Mutations at the interface of a nanobody and a bacterial helical backbone metal receptor

The target was a bacterial helical backbone metal receptor, possibly a single domain of it, with the sequence: KENLITPNPKLRACYLIWKDPYMTVGADTFIHDMLSHCGFENVFGNQLRYPVITVDDIRKANPSHLFLSSEPYPFSEKHIEALQKEFPITNIQFV

The starting nanobody, numbered sequentially along its chain like the target, was: QVQLVESGGGLVQPGRSLRLSCAASGYDIEDYFAAWYRQAPGKQRELVASIPDPTRIRYADSVKGRFTISRDNGKNTVYLQMNSLKPEDTAVYYCNVDLGKYWGQGTQVTVSS

In silico complex, binder last:
């Protein structure tokens, strides 16, 4: 009998770099690699470059974590508050 | 092997213009995030201008209206046109491609009063 060790599933994350419109990171970017090294699955990792996404796109992708950068777009506390209303159970934090 | 090489810096009088270039080799910058940062002595590095795609550009308030970021994908190069230069613009300017990944060596811009 063999102990079948299945790796724990990675936490699923969306990383935002821009607003109006929201932009995220795809598989061929540095930030995608950083997410993977930190143990996250990029929910938009099947796209390339810096895709434009909507709140509905994020909702459909259903990440457990939503990361907001301070650059290039200066996300702030008001942006967390607005996104938390749209995603009440999502962990939303600055990076 | 990826390199970003900045050029175009120098010593200029206030009110003059400079154009910085950031030529990439070993890496196709087409549709990648590009930005210019600067760092003055004793200060933190600050974002000056960013261009995640051709239609979206953001400038620091201190340079808005005077500086223009652009790119030429055919030449694999990112530019920063700096007009109406002020002594406060004195800094080393750095090019960044792929948000945080590739950095140039920096080019010195000195605006003497």
């Amino acid at each position: 009998k063999e102990n079948l060790i299945t790796p724990n599933p990675k936490l699923r994350a969306c990383y935002l770099i821009w607003k109006d419109p929201y932009m995220t990171v795809g598989a061929d970017t540095f930030i995608h690699d950083m997410l993977s090294h930190c143990g996250f699955e990029n929910v938009f990792g099947n796209q390339l470059r810096y895709p434009v996404i909507t709140v509905d796109d994020i909702r459909k992708a259903n990440p457990s974590h939503l990361f907001l950068s301070s650059e290039p777009y200066p996300f702030s506390e008001k942006h967390i508050e607005a996104l938390q209303k749209e995603f009440p159970i999502t962990n939303i934090q600055f990076v | 092997q990826v390199q970003l090489v900045e050029s175009g810096g120098g010593l200029v009088q206030p009110g003059r213009s400079l154009r910085l270039s950031c030529a990439a080799s070993g890496y196709d910058i087409e549709d990648y995030f590009a930005a210019w940062y600067r760092q003055a002595p004793g200060k933190q590095r600050e974002l000056v201008a960013s261009i995640p795609d051709p239609t979206r550009i953001r400038y620091a308030d201190s340079v808005k209206g005077r500086f223009t970021i652009s790119r030429d994908n055919g030449k694999n190069t990112v530019y920063l046109q700096m007009n109406s230069l002020k002594p406060e613009d004195t800094a080393v300017y750095y090019c960044n491609v792929d948000l945080g990944k590739y950095w140039g060596q920096g080019t010195q811009v000195t605006v003497s009063s």

All structures and mutational effects described here came from computational prediction, and none was measured.

Round 1 introduced Y32->F + D98->P into the nanobody, and predicted affinity decreased sharply. Y32, in CDR1, had hydrogen-bonded to target D28 and R49 and lain against Y50. D98, in CDR3, had hydrogen-bonded to target Y50 and the F30 backbone. Neither new side chain could form such bonds, but the variant had no reliable pose and the two effects could not be separated.

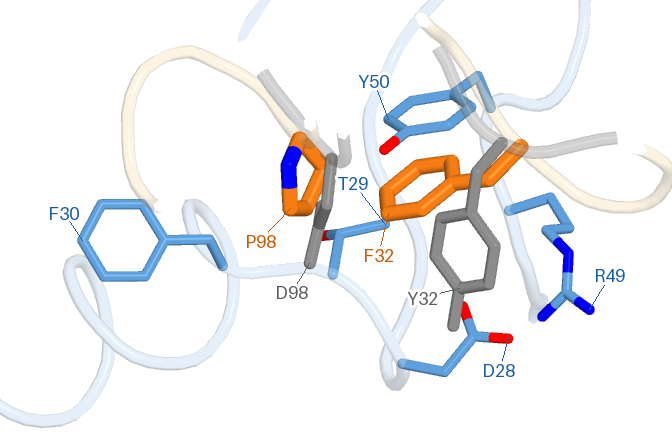
Y32->F + D98->P overlaid on the earlier pose near target D28, T29, F30, R49 and Y50, with old side chains gray, new ones orange and target residues blue. Only one of the repeated predictions is pictured each time, with dashes for its possible hydrogen bonds; some don't hold up in repeat predictions, and the text doesn't count them.

In round 2, F33->H gave a much poorer predicted binder. The CDR1 phenylalanine had rested on target Y50 and P72, whereas the histidine variant could not be placed with confidence. A smaller, more polar ring probably suited this nonpolar surface less well.

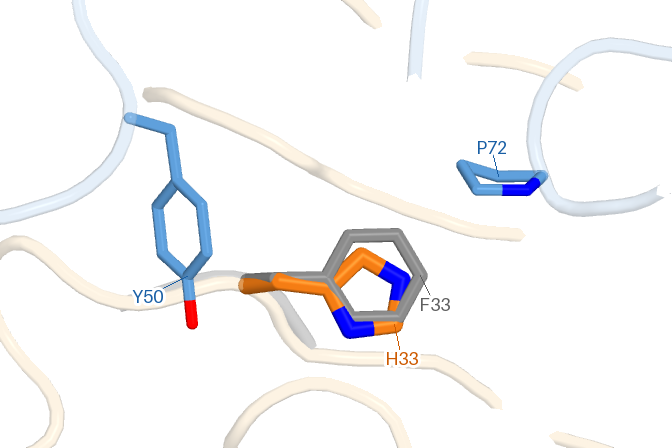
F33->H overlaid on the earlier pose, with target Y50 and P72.

Round 3 tested K101->R in CDR3, and predicted affinity increased. Lysine had only leaned on target F30. Arginine kept that contact and added a salt bridge to target D33 and a hydrogen bond to the T29 backbone, plausibly because its broad guanidinium group can engage several partners at once. Nanobody F33 also gained a backbone hydrogen bond to target Y50. This variant became the current lead.

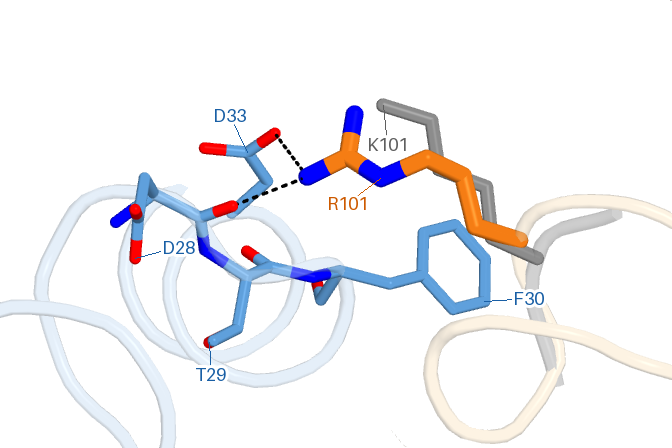
K101->R with target D28, T29, F30 and D33.

With L99->F in round 4, predicted affinity fell steeply. The CDR3 leucine had sat among target I17, I31 and P72, and phenylalanine touched all of these as well as Y50. The contacts did not explain the loss, although a rigid ring may have fitted this hydrophobic site less well than a branched chain.

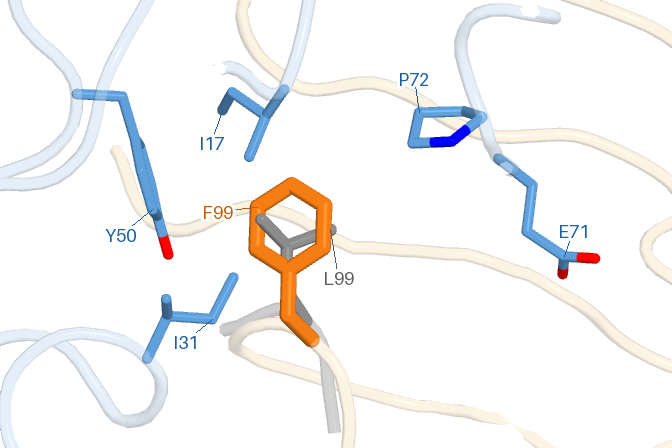
L99->F with target I17, I31, Y50, E71 and P72.

R58->V, in round 5, produced a poorer predicted binder. The CDR2 arginine had stretched across target W18 and P74, but valine reached only W18, and framework L47 lost touch with target E71. Side-chain length appeared to matter here.

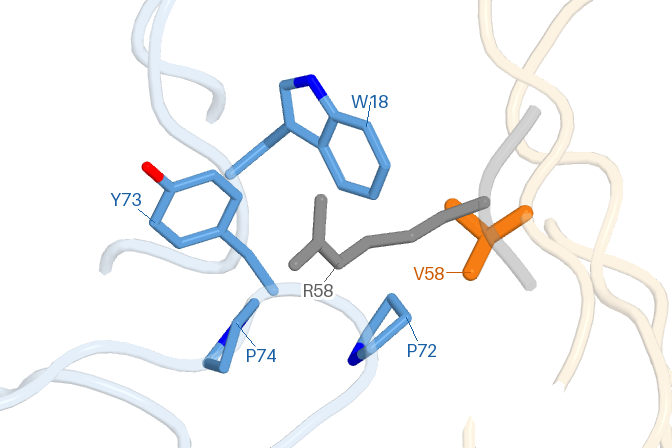
R58->V with target W18, P72, Y73 and P74.

Round 6 combined F33->Y + R56->G, which greatly decreased predicted affinity. In the current lead, F33 covered target I17, W18, Y50 and P72, whereas tyrosine retained only Y50 and P72. Glycine gave up the contacts that R56, in CDR2, had made with target W18 and P21. Both mutations thus withdrew packing from W18, and either could have been responsible.

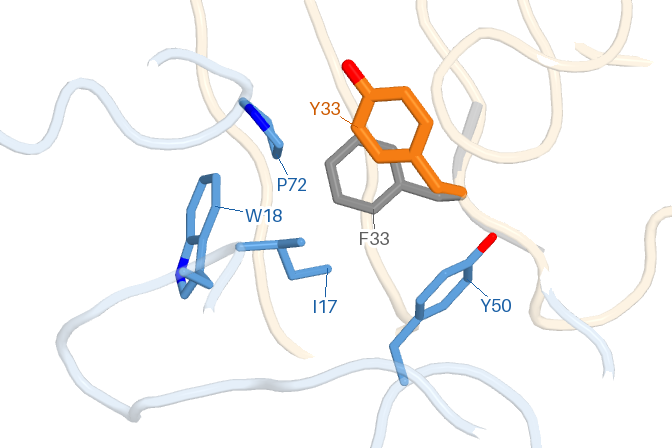
F33->Y with target I17, W18, Y50 and P72.

The round 7 variant, Y32->W + R56->H, was a better predicted binder. Tryptophan lacked the tyrosine's hydrogen bonds to target D28 and R49, but still lay against D28, R49 and Y50 and extended to T29. Histidine kept target W18 and P21 and added M23. Broader packing may have outweighed the lost bonds, though neither mutation was tested alone. Both joined R101 in the current lead.

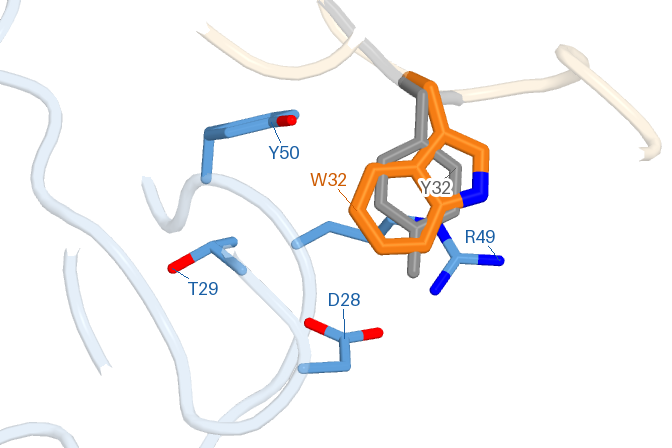
Y32->W with target D28, T29, R49 and Y50.

Round 8 applied L99->F to this new background, and predicted affinity again decreased greatly. Leucine had still been nestled against target I17, I31 and P72. No dependable pose emerged for phenylalanine, so its contacts could not be assessed.

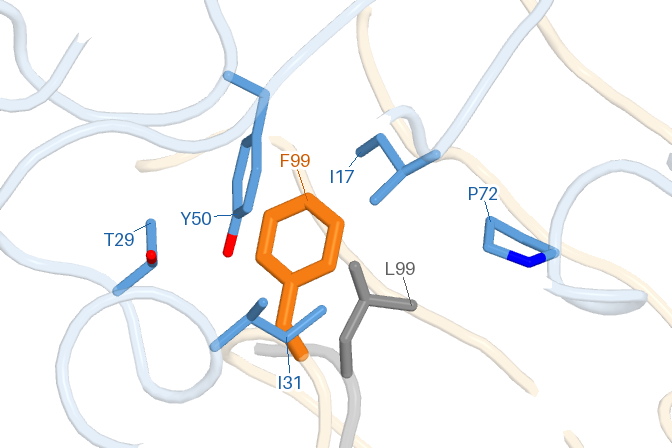
L99->F overlaid on the earlier pose, with target I17, T29, I31, Y50 and P72.

In round 9, P52->R + G100->R yielded a far poorer predicted binder. The CDR2 proline had packed against target W18 and M23, while arginine merely grazed M23. R100, in CDR3, settled on target F30, but nanobody W32 lost target D28 and T29, and nanobody R101 came close to the like-charged target R49. The added bulk and positive charge may have disturbed neighboring contacts.

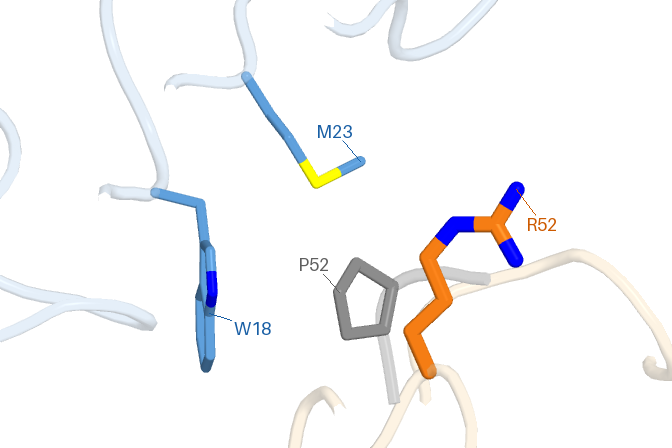
P52->R with target W18 and M23.

Round 10 made the single mutation P52->L, and predicted affinity increased. Leucine left target W18 and M23 to lie against Y50, and framework Y37 gained packing and a hydrogen bond with target E71. A few contacts were lost, including that of nanobody H56 with target P21. A nonpolar side chain beside the Y50 ring, together with this resettling, may have accounted for the gain. L52 was carried into the current lead.

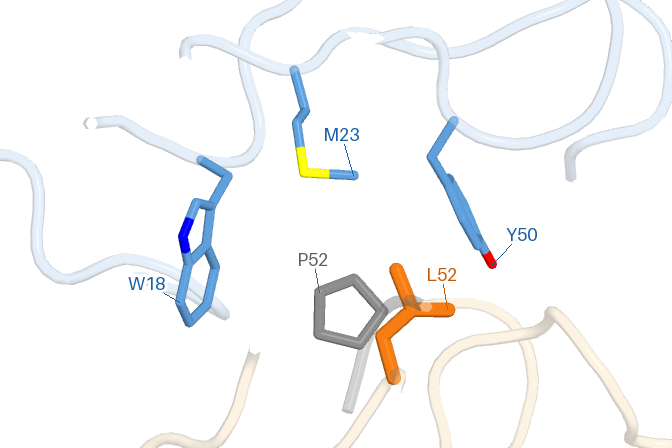
P52->L with target W18, M23 and Y50.

Predicted affinity dropped heavily with W32->R + F33->A in round 11. These adjacent rings had together spanned the target from D28 and R49 to W18 and P72. Without them the nanobody shifted to another pose, in which R32 found no stable partner and A33 only brushed target C38. The aromatic pair seemed to help hold the nanobody in place.

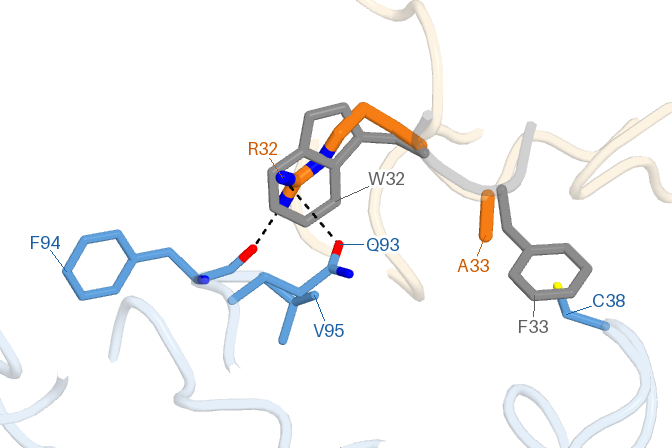
W32->R + F33->A with the earlier nanobody overlaid on the new pose, near target C38, Q93, F94 and V95.

Round 12 paired F33->W + R58->Y and gave a poorer predicted binder. Tryptophan reproduced the contacts of phenylalanine. Tyrosine still covered target W18 and P74, but lacked the hydrogen bonds that R58 by then made to the backbone of target S70 and P72. Their loss was a plausible cause, although the larger ring at position 33 may also have contributed.

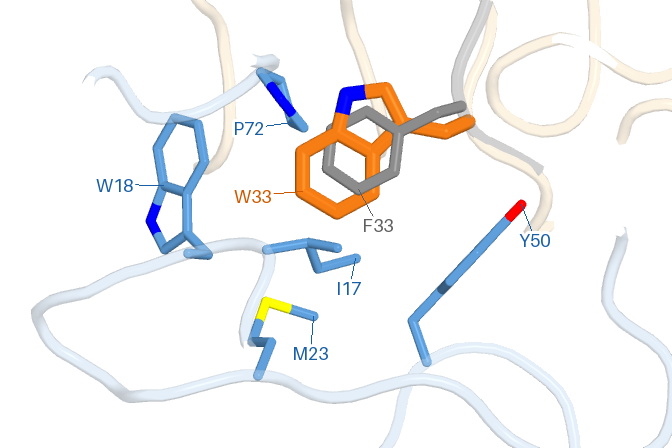
F33->W with target I17, W18, M23, Y50 and P72.

In round 13, S50->R + D98->R caused a large decrease in predicted affinity. Nanobody S50, in CDR2, had scarcely reached target P72, while D98 had touched target T29 and hydrogen-bonded to Y50 and the F30 backbone. No credible pose was obtained. Charge reversal at position 98 or crowding at position 50 could each have disrupted the interface.

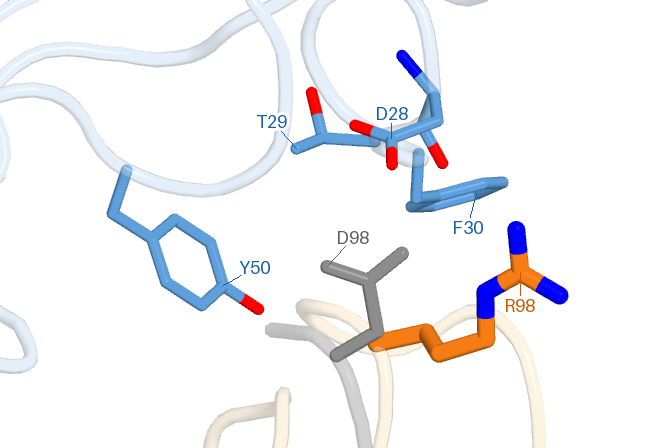
D98->R overlaid on the earlier pose, with target D28, T29, F30 and Y50.

F33->N + S50->R, in round 14, also made a much poorer predicted binder. Asparagine hydrogen-bonded to target Y50 but abandoned I17, W18 and P72. The new arginine lay against target P72, and nanobody L52 moved from target Y50 to W18 and P72. These new contacts apparently did not make up for the missing ring, though the arginine may have carried its own cost.

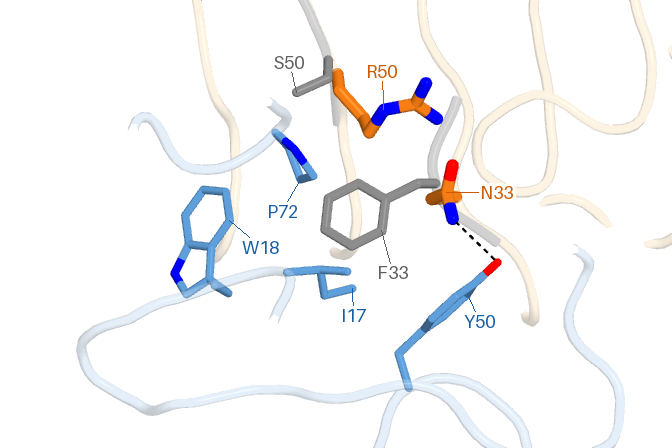
F33->N + S50->R with target I17, W18, Y50 and P72.

Round 15 returned to L99->F, now alongside L52, and predicted affinity decreased sharply. Both leucine and phenylalanine touched target I17, I31, Y50 and P72. However, nanobody F33 lost target I17 and W18, and R58 lost its bond to the target S70 backbone. The repeated penalty across backgrounds suggested that the ring was the wrong shape or size for this site.

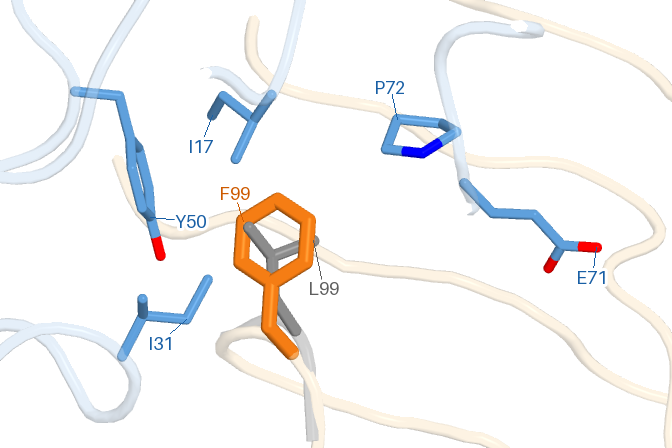
L99->F with target I17, I31, Y50, E71 and P72.

D31->G, in round 16, left predicted affinity essentially unchanged. In the current lead, this CDR1 aspartate only skimmed target R49 and Y50, and glycine did the same. Despite the nearby positive charge, the acidic side chain appeared to contribute little. The current lead kept D31.

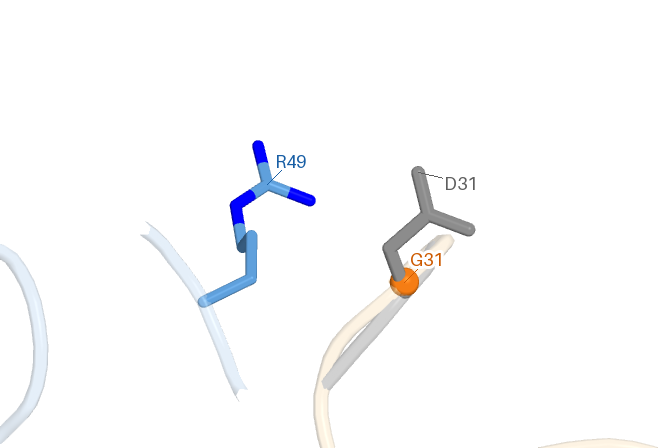
D31->G with target R49.

Round 17 examined L52->M, which decreased predicted affinity. Both side chains rested on target Y50, so the contacts offered no explanation. The more flexible, unbranched methionine may have fitted less snugly.

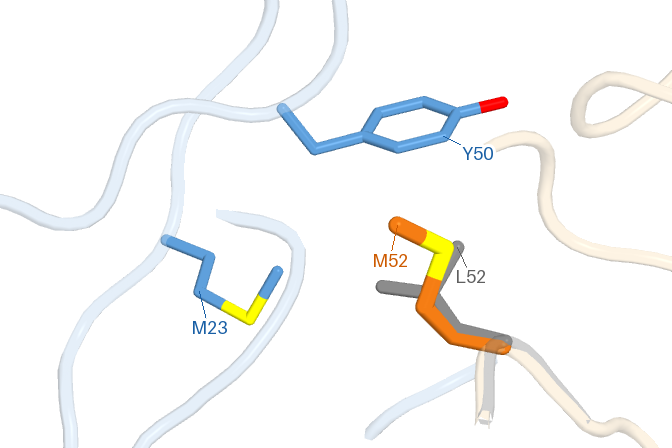
L52->M with target M23 and Y50.

With R101->Y in round 18, the nanobody became a far poorer predicted binder. Tyrosine preserved the packing on target F30, but lost the salt bridge to D33 and the hydrogen bonds to the D28 and T29 backbone. Nanobody R58 also lost its bonds to target S70 and P72. Since lysine had also done less well than arginine, the guanidinium group appeared to offer more than either packing or charge alone.

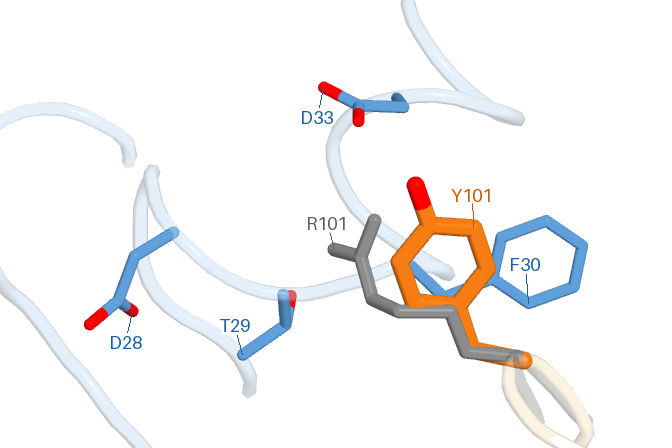
R101->Y with target D28, T29, F30 and D33.

The best design overall was the one reached in round 10, carrying Y32->W + P52->L + R56->H + K101->R. It was a much better predicted binder than the starting nanobody, and its interface was modelled with confidence. Its sequence was: QVQLVESGGGLVQPGRSLRLSCAASGYDIEDWFAAWYRQAPGKQRELVASILDPTHIRYADSVKGRFTISRDNGKNTVYLQMNSLKPEDTAVYYCNVDLGRYWGQGTQVTVSS

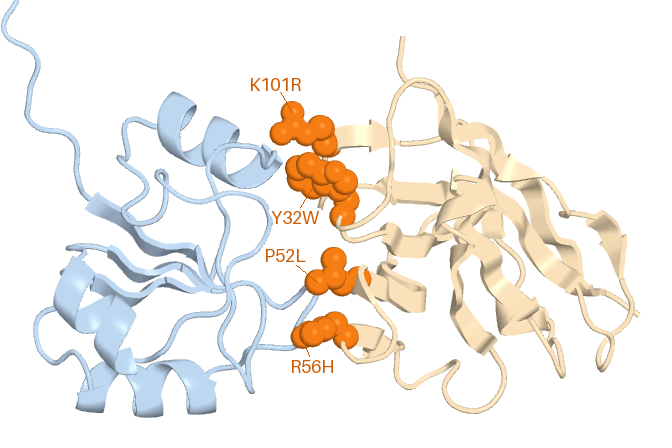
The whole final complex, with the target pale blue, the nanobody pale orange and side chains that differ from the start as orange spheres.

Taken together, the predictions favored a closely fitted nonpolar center on target I17, W18, I31, Y50 and P72. The nanobody covered it with phenylalanine at position 33 and leucines at 52 and 99, while tryptophan at 32 spread over target D28, T29, R49 and Y50, and histidine at 56 lay on target W18 and M23. Around this center, the favored side chains offered specific polar contacts. Arginine at 101 reached target D33 and the D28 and T29 backbone, and arginine at 58 spanned target W18 and P74 while bonding to the S70 and P72 backbone. Aspartate at 98 bonded to target Y50 and the F30 backbone, although it was never changed alone, and framework Y37 and L47 met target E71. Position 31 tolerated loss of its side chain.

The predictions disfavored phenylalanine at nanobody position 99, histidine at 33, methionine at 52, valine at 58 and tyrosine at 101. With less certainty, because the mutations came in pairs, they also argued against other replacements of F33, proline at 98, glycine at 56 and new arginines at 32, 50, 52, 98 or 100.